User: The target is methylated-DNA--protein-cysteine methyltransferase: MTLAGHRTHTVVDSPVGPLTLVAAGGTLAGLYMRRQRHRPPEETFGEPDPEPFTEVVEQLRAYFDGRLTAFELPMVFDGTPFQRRVWAALRDIPYGETITYGQLADRIGQPGAARAVGLANGKNPIGIIVPCHRVVGSTGHLTGYGGGLATKQQLLDLERGVAGACLF

The starting design is a 73-residue minibinder: MKISDERADRVVSNYLEDYDDPDPEEAKKFYKKLLDYVLEKKGEDFKPETDEEIEKALDEFIDEYPEWLAKNQ

The predicted pose of the binder on its target:
């Protein structure tokens, strides 16, 4: 399925570096880091226009400040039906928690399909907001993040600090 | 359908980097098997000019052939 609509983009600063936000028809369709696997070509981002992204930026700011644990934003996904099922299931992984690729495969009704799920997870078009960083290998080892392992660890540390800090 | 060995290795390597499999040698075999099967199903008319076209074909295959996926994971 191909998303229709006029594309616009903006770039915002963040603790993990500049983030490029992309909208299709005014609805969030992409979030990309400067160095990221599967980053679309720059010419596909459309015109620079910060207006569609005001609430996205506010929620991203709150997230990085440790004040937001769930994004509430309209989004559109450009992908195959399988990819969209994987990306939708990512949104159900609670803040500060992780699951394995095998567990994600189970959740979408495809037990044993961890490798196929990993492929879809790596092509997540809206990083951070759709939390592909919350999926880890069966050993708990951090791998397979398009923005780099340091960024994945940073996001998880942020979330675990907020969620797990109340041991006193 | 044939693509160069170098191109096949590059595409498979990109998939290995997307997903840290606890058994990398078996993961490589899986991704090579997937790629080989997709190229066979596409036939001689599939002449991808970019790696992205190959990856799109892999993504579509996964979506269209769930029984292959269940048998070969």
């Amino acid at each position: 399925m191909t998303l229709a609509g006029h594309r616009t983009h903006t770039v915002v600063d963040s603790p993990v570096g500049p983030l490029t936000l992309v909208a299709a028809g005014g609805t969030l369709a992409g979030l990309y880091m400067r160095r990221q696997r599967h980053r679309p070509p720059e010419e596909t981002f459309g015109e620079p226009d910060p207006e569609p992204f005001t609430e996205v930026v506010e929620q991203l700011r709150a997230y990085f400040d440790g004040r937001l644990t769930a994004f509430e934003l309209p989004m559109v996904f450009d992908g195959t039906p399988f990819q969209r099922r994987v990306w939708a299931a990512l949104r159900d992984i609670p803040y500060g928690e992780t699951i394995t690729y095998g567990q994600l495969a189970d959740r979408i009704g495809q037990p044993g399909a961890a490798r196929a799920v990993g492929l879809a997870n790596g092509k997540n078009p809206i990083g951070i907001i759709v939390p592909c960083h919350r999926v880890v290998g069966s050993t708990g080892h951090l791998t397979g993040y398009g923005g780099g392992l340091a960024t994945k660890q940073q996001l998880l540390d942020l979330e675990r600090g907020v969620a797990g800090a109340c041991l006193f | 359908m044939k693509i160069s060995d170098e191109r096949a290795d590059r595409v498979v390597s990109n998939y290995l980097e997307d997903y840290d499999d606890p058994d990398p040698e078996e993961a490589k075999k899986f991704y090579k098997k997937l790629l080989d099967y997709v190229l066979e199903k596409k036939g001689e008319d599939f002449k991808p000019e970019t790696d992205e076209e190959i990856e799109k074909a892999l993504d579509e295959f996964i979506d269209e052939y769930p029984e292959w996926l269940a048998k070969n994971q």

Where does it sit?

Expert: It lies against a helical patch of the target that includes Phe82, Arg115, Ala116, Leu119 and Lys123, and reaches loops carrying Arg37, His38 and Thr143. All structures and binding effects here are model predictions, so experiments might show something different. Each variant is compared with the reference, the best design so far.

User: What does p.Glu17Asp do in the binder's first helix?

Expert: Glu17 rests against the target's Arg37 and shares a backbone hydrogen bond with it. Predicted binding is essentially unchanged, so the reference stays. The shorter Asp only grazes Arg37, suggesting that this contact contributes little.

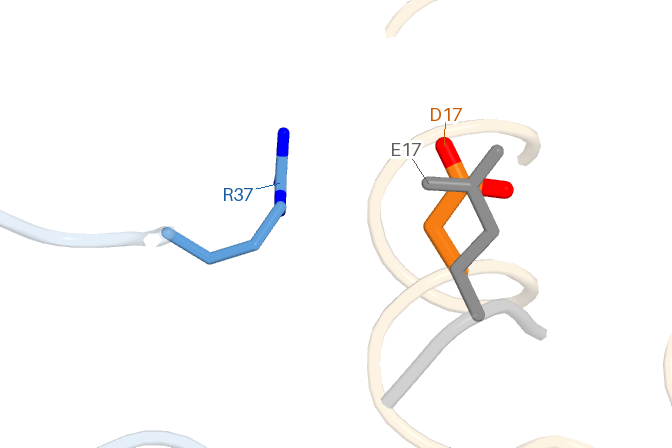
The p.Glu17Asp replacement beside Arg37, with the old side chain gray, the new one orange and target residues blue. In every panel, a dashed line is a polar contact in that particular model; the text follows the consensus of the predictions, so the two can differ.

User: What about p.Phe30Tyr with p.Glu55Pro?

Expert: Phe30, in helix 2, leans on the target's Arg115, while Glu55, in helix 3, forms a salt bridge with its Lys123. The variant is expected to be a weaker binder. It cannot be placed reliably, though proline would remove the charge and might disturb the helix.

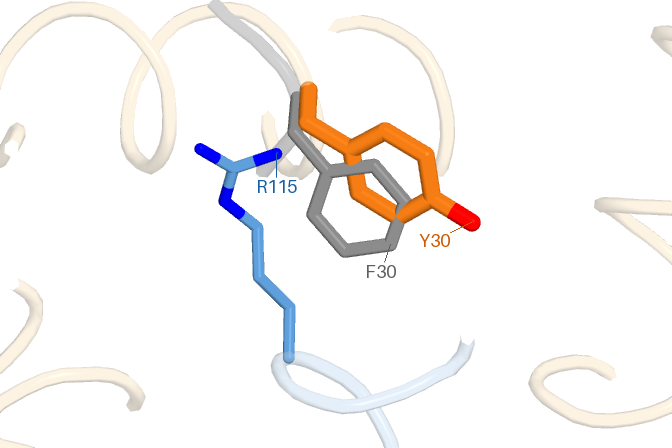
The p.Phe30Tyr replacement near Arg115, with the variant laid onto the earlier pose.

User: And p.Asp18Gln with p.Ala70Ile?

Expert: Asp18, in helix 1, pairs with the target's Arg37 and hydrogen-bonds to His38; Ala70, in helix 4, has no lasting contact. This pair comes out ahead in the prediction and becomes the reference. The pose shifts: Gln18 makes a backbone-to-backbone hydrogen bond with the target's Gly144, and Ile70 and Pro66 meet its Phe82. Added hydrophobic contact may outweigh the salt bridges lost at binder positions 18 and 55, but the replacements cannot be judged separately.

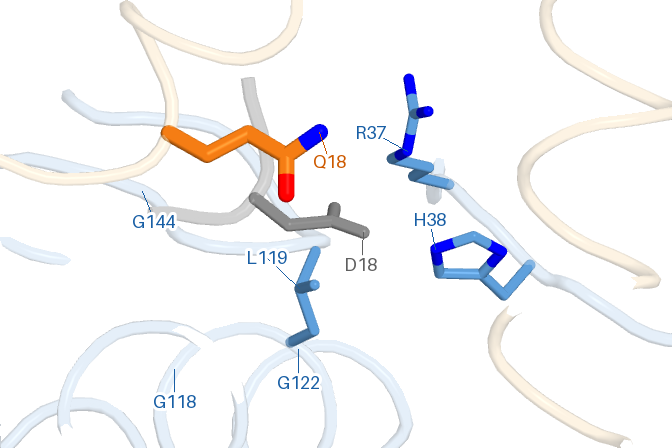
The p.Asp18Gln replacement among target residues including Arg37, His38 and Gly144.

User: How do p.Ser13Asp and p.Tyr19Phe fare?

Expert: Ser13, in helix 1, makes no steady contact, and Tyr19, in the following loop, touches the target's Tyr101 and Gly118. The result is a predicted loss. Phe19 trades Tyr101 for Leu119, while Asp13 stays off the target. Either the missing hydroxyl or the added charge could be responsible.

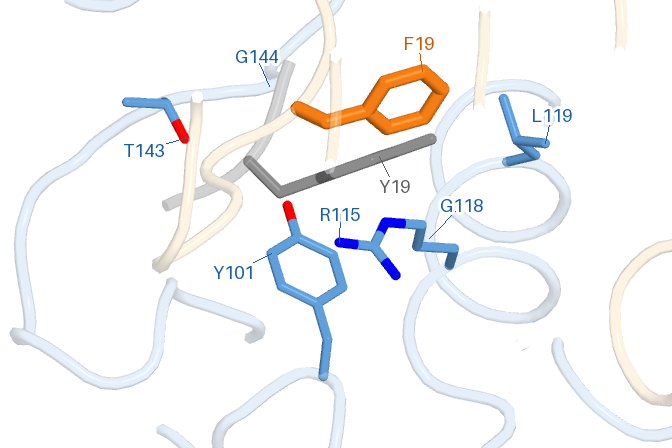
The p.Tyr19Phe replacement near Tyr101, Gly118 and Leu119.

User: What happens with p.Tyr19Trp, p.Ile62Val and p.Leu69Ile?

Expert: Tyr19 sits as before, Ile62 in helix 3 contacts the target's Leu119, and Leu69 in helix 4 contacts its Ala116. The combination is predicted to strengthen binding and is carried forward. Trp19 spreads across His38, Gly118, Leu119 and Gly122, while Val62 and Ile69 keep the same partners. The binder's Gln73 also gains hydrogen bonds to the target backbone. A broad ring plausibly suits the flat surface that glycines leave, although it cannot be credited alone.

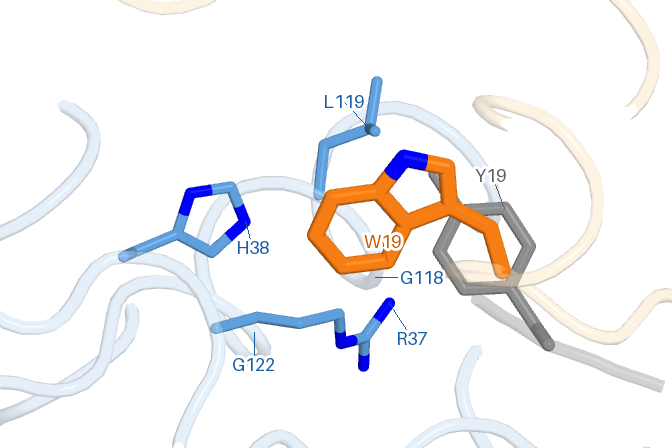
The p.Tyr19Trp replacement near His38, Gly118, Leu119 and Gly122, with the old binder laid onto the new pose.

User: Suppose p.Phe30Leu, p.Tyr31Phe and p.Ile69Thr are combined?

Expert: On the target, Phe30 contacts Arg115, neighboring Tyr31 brushes Arg115 and Leu119, and Ile69 covers Ala116. The predicted loss is large. No trustworthy arrangement emerges, but shrinking Phe30 and making position 69 polar could both erode hydrophobic contact.

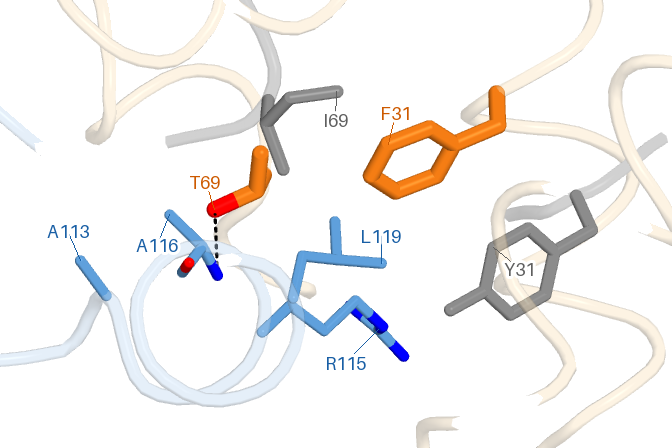
The p.Ile69Thr and p.Tyr31Phe replacements near Arg115, Ala116 and Leu119.

User: What of p.Asp20Asn, p.Tyr31Phe and p.Asp63Gly?

Expert: Asp20, in the loop, touches the target's Thr143, and Tyr31 skims Arg115 and Leu119. Asp63, in helix 3, hydrogen-bonds to the target's Gln83 and pairs with Lys123. This variant falls far behind in the prediction. Its placement is uncertain, though glycine would forfeit those side-chain bonds and could loosen the helix.

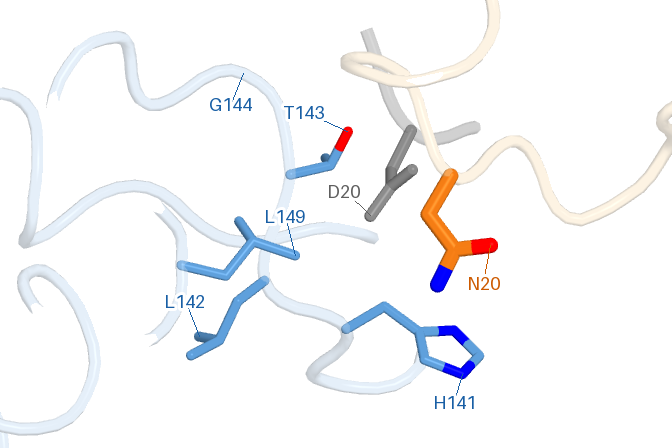
The p.Asp20Asn replacement near Leu142, Thr143 and Gly144.

User: And p.Asp20Glu with p.Pro66Leu?

Expert: Asp20 lies against the target's Thr143, and Pro66, in helix 4, against its Phe82. A much weaker binder is expected. With no dependable pose, contacts cannot explain why; either larger side chain might fit poorly.

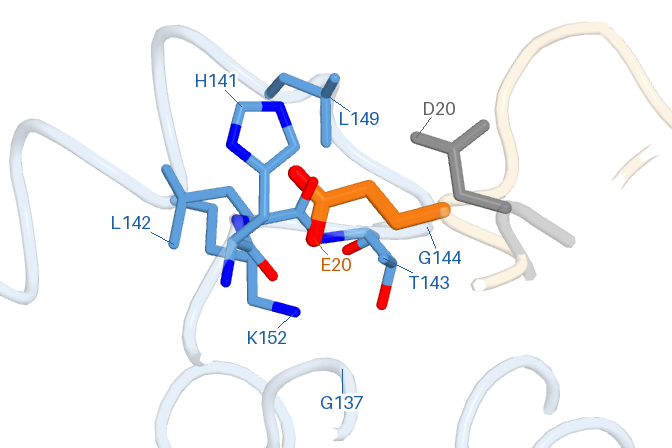
The p.Asp20Glu replacement near Thr143 and Gly144, with the variant laid onto the earlier pose.

User: What does p.Asp21Glu do alone?

Expert: Asp21, another loop residue, forms a salt bridge with the target's Arg115. This is a predicted gain, and the reference adopts it. Glu21 keeps the bridge, the binder's Glu26 joins it at Arg115, and Asp20 now pairs with the target's Arg37. The extra methylene probably lets the loop settle where more acids reach arginines, even though Trp19 leaves the glycines.

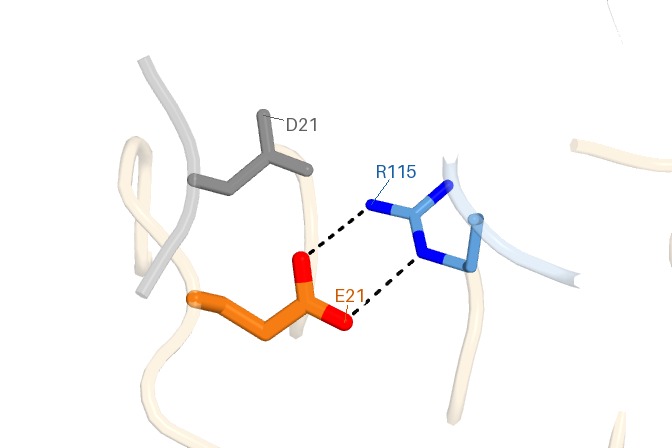
The p.Asp21Glu replacement beside Arg115.

User: How about p.Asn14Gln with p.Tyr31Phe?

Expert: Asn14, in helix 1, has no stable partner on the target, and Tyr31 just reaches its Leu119. Together they are predicted to weaken binding. Gln14 remains free and Phe31 sits more firmly on Leu119, but the salt bridges from the binder's Asp20 and Glu26 disappear, which may cost more.

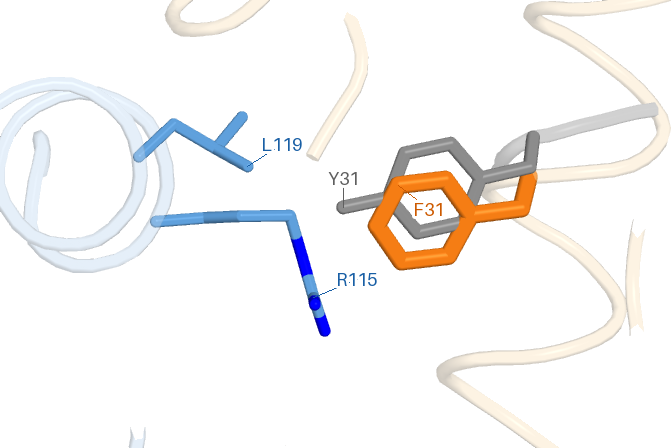
The p.Tyr31Phe replacement near Arg115 and Leu119.

User: What follows from p.Glu17Leu with p.Asp63Glu?

Expert: Glu17 has its backbone hydrogen bond with the target's Arg37, and Asp63 bonds with its Thr80, Gln83 and Lys123. The prediction puts this variant behind. Leu17 preserves the backbone bond, whereas Glu63 merely rests on Gln83, and Asp20 lets go of Arg37. Position 63 may need aspartate's shorter reach as well as its charge.

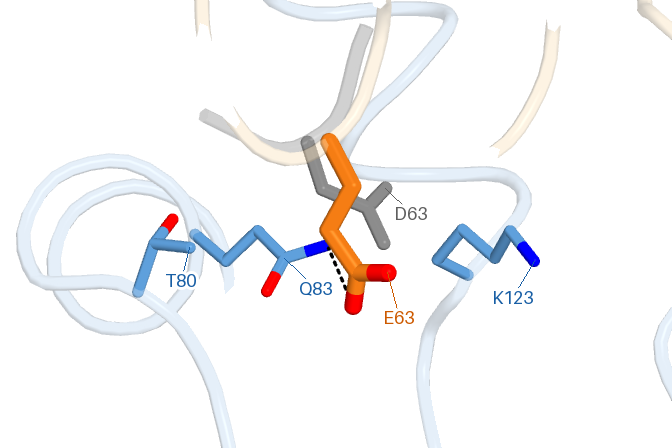
The p.Asp63Glu replacement near Thr80, Gln83 and Lys123.

User: And p.Glu17Met by itself?

Expert: Glu17 again starts with that bond to Arg37. The two designs come out about level in the prediction, and the reference stands. Met17 only brushes the target's Gly144, and Asp20 loses its salt bridge. Position 17 seems tolerant, and that bridge alone may not be decisive.

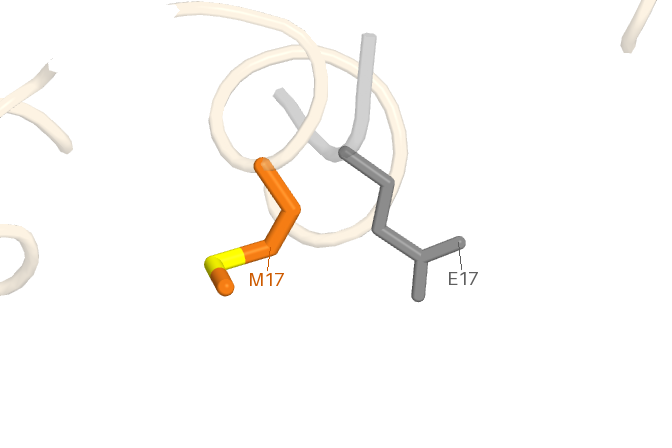
The p.Glu17Met replacement, with no target residue close enough to draw.

User: What about p.Asp59Tyr with p.Ile69Met?

Expert: Asp59, in helix 3, pairs with the target's Lys123, while Ile69 nestles against Arg115, Ala116 and Leu119. Binding is predicted to weaken sharply. Tyr59 lies on His38 and Lys123, both of which Trp19 loses, and Met69 retains only Ala116. Displacement of the tryptophan, the lost charge pair and a poorer hydrophobic fit could all contribute.

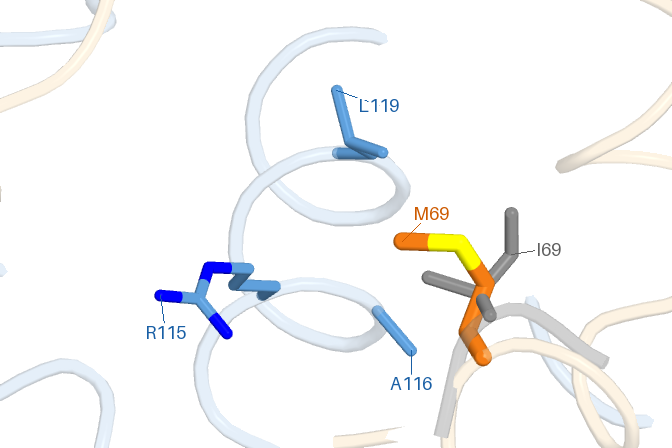
The p.Ile69Met replacement near Arg115, Ala116 and Leu119.

User: What does p.Gln73Trp do at the binder's C-terminus?

Expert: Gln73 hydrogen-bonds to the target backbone at Gly112, Arg115 and Ala116, and touches Ala113. This single change brings a large predicted loss. Trp73 only leans on Arg115, and the Asp20 and Glu26 salt bridges vanish. A bulky ring apparently cannot stand in for a slim amide that both donates and accepts hydrogen bonds.

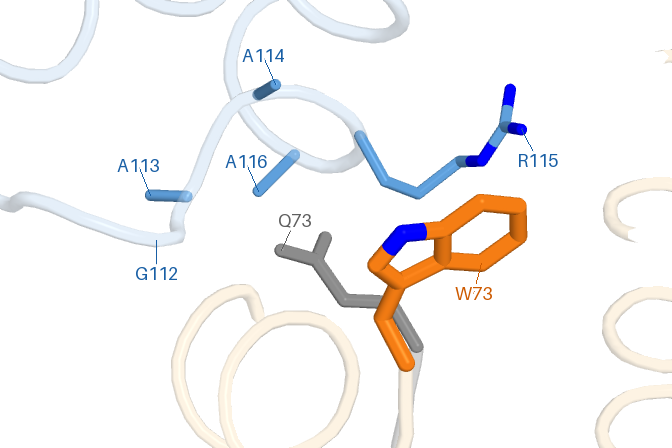
The p.Gln73Trp replacement near Gly112, Arg115 and Ala116.

User: How do p.Tyr15Trp and p.Glu17Lys fare?

Expert: Tyr15, in helix 1, has no persistent contact in the reference, and Glu17 has its backbone bond to Arg37. The variant is expected to be a stronger binder and becomes the reference. Trp15 and Lys17 make only glancing contact with the target's Leu119 and Arg37, respectively. Gln18 gains a hydrogen bond to His38, but Gln73 loses some of its hold, so contacts do not clearly explain the result.

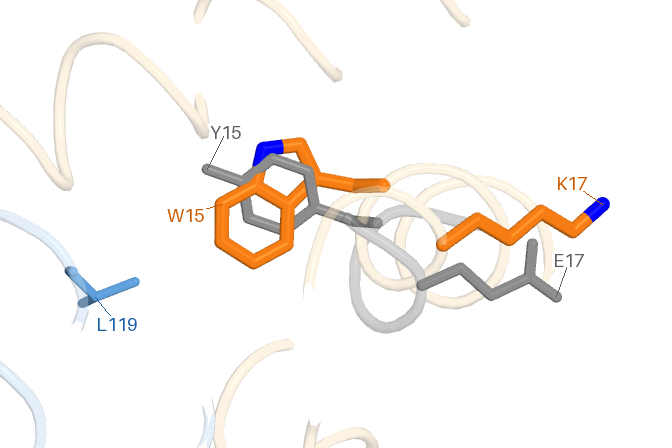
The p.Glu17Lys and p.Tyr15Trp replacements, with Leu119 drawn.

User: And p.Lys29Glu with p.Tyr31Phe?

Expert: Lys29, in helix 2, has no regular target contact, while Tyr31 rests on the target's Arg115. The pair comes out far behind in the prediction. Glu29 stays unengaged and Phe31 adds Leu119, but the binder's Glu21 loses its bridge to Arg115. Every variant containing Phe31 trails, hinting that the hydroxyl matters, although that replacement never appears alone.

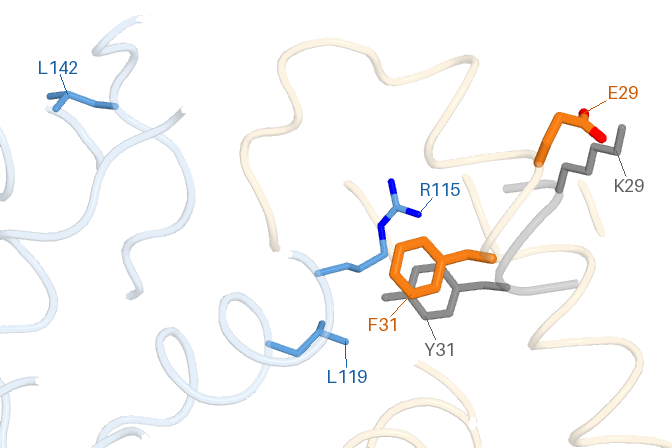
The p.Tyr31Phe and p.Lys29Glu replacements, with Arg115, Leu119 and Leu142 drawn.

User: Which design is best overall?

Expert: The one carrying p.Tyr15Trp, p.Glu17Lys, p.Asp18Gln, p.Tyr19Trp, p.Asp21Glu, p.Ile62Val, p.Leu69Ile and p.Ala70Ile. It is expected to be a much stronger binder than the start, and its interface is modelled with confidence.

Its sequence is: MKISDERADRVVSNWLKQWDEPDPEEAKKFYKKLLDYVLEKKGEDFKPETDEEIEKALDEFVDEYPEWIIKNQ

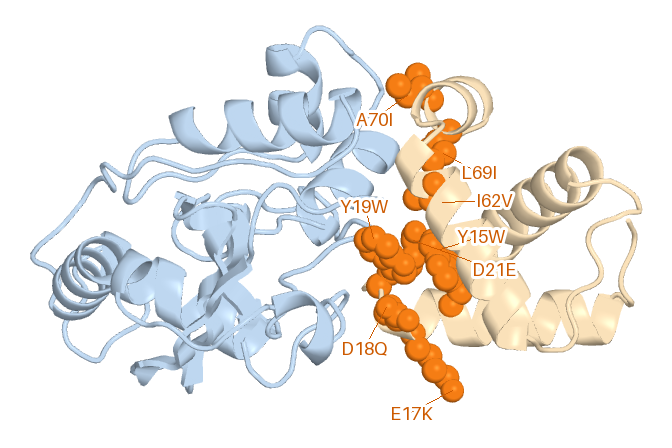
The final complex, with the target pale blue, the binder pale orange and side chains that differ from the start as orange spheres.

User: What does this target want from a binder?

Expert: The predictions favor a hydrophobic center ringed by well-placed acids. Binder Trp19 covers the target's His38, Leu119 and Lys123. Compact nonpolar residues at binder positions 62, 66, 69 and 70 meet Phe82, Ala113, Ala116 and Leu119, while Phe30 and Tyr31 lie against Arg115.

Acid length appears to matter: glutamate at binder positions 21 and 26 for the target's Arg115, aspartate at 20 for Arg37, and aspartate at 63 for Gln83 and Lys123. Glutamines at 18 and 73 supply hydrogen bonds to His38 and the Gly112 backbone, while position 17 is permissive.

The clearest thing to avoid is tryptophan at 73. Less certainly, because they come in combinations, the predictions disfavor phenylalanine at 31, tyrosine at 59, threonine or methionine at 69, and replacing Asp20, Phe30, Asp63 or Pro66.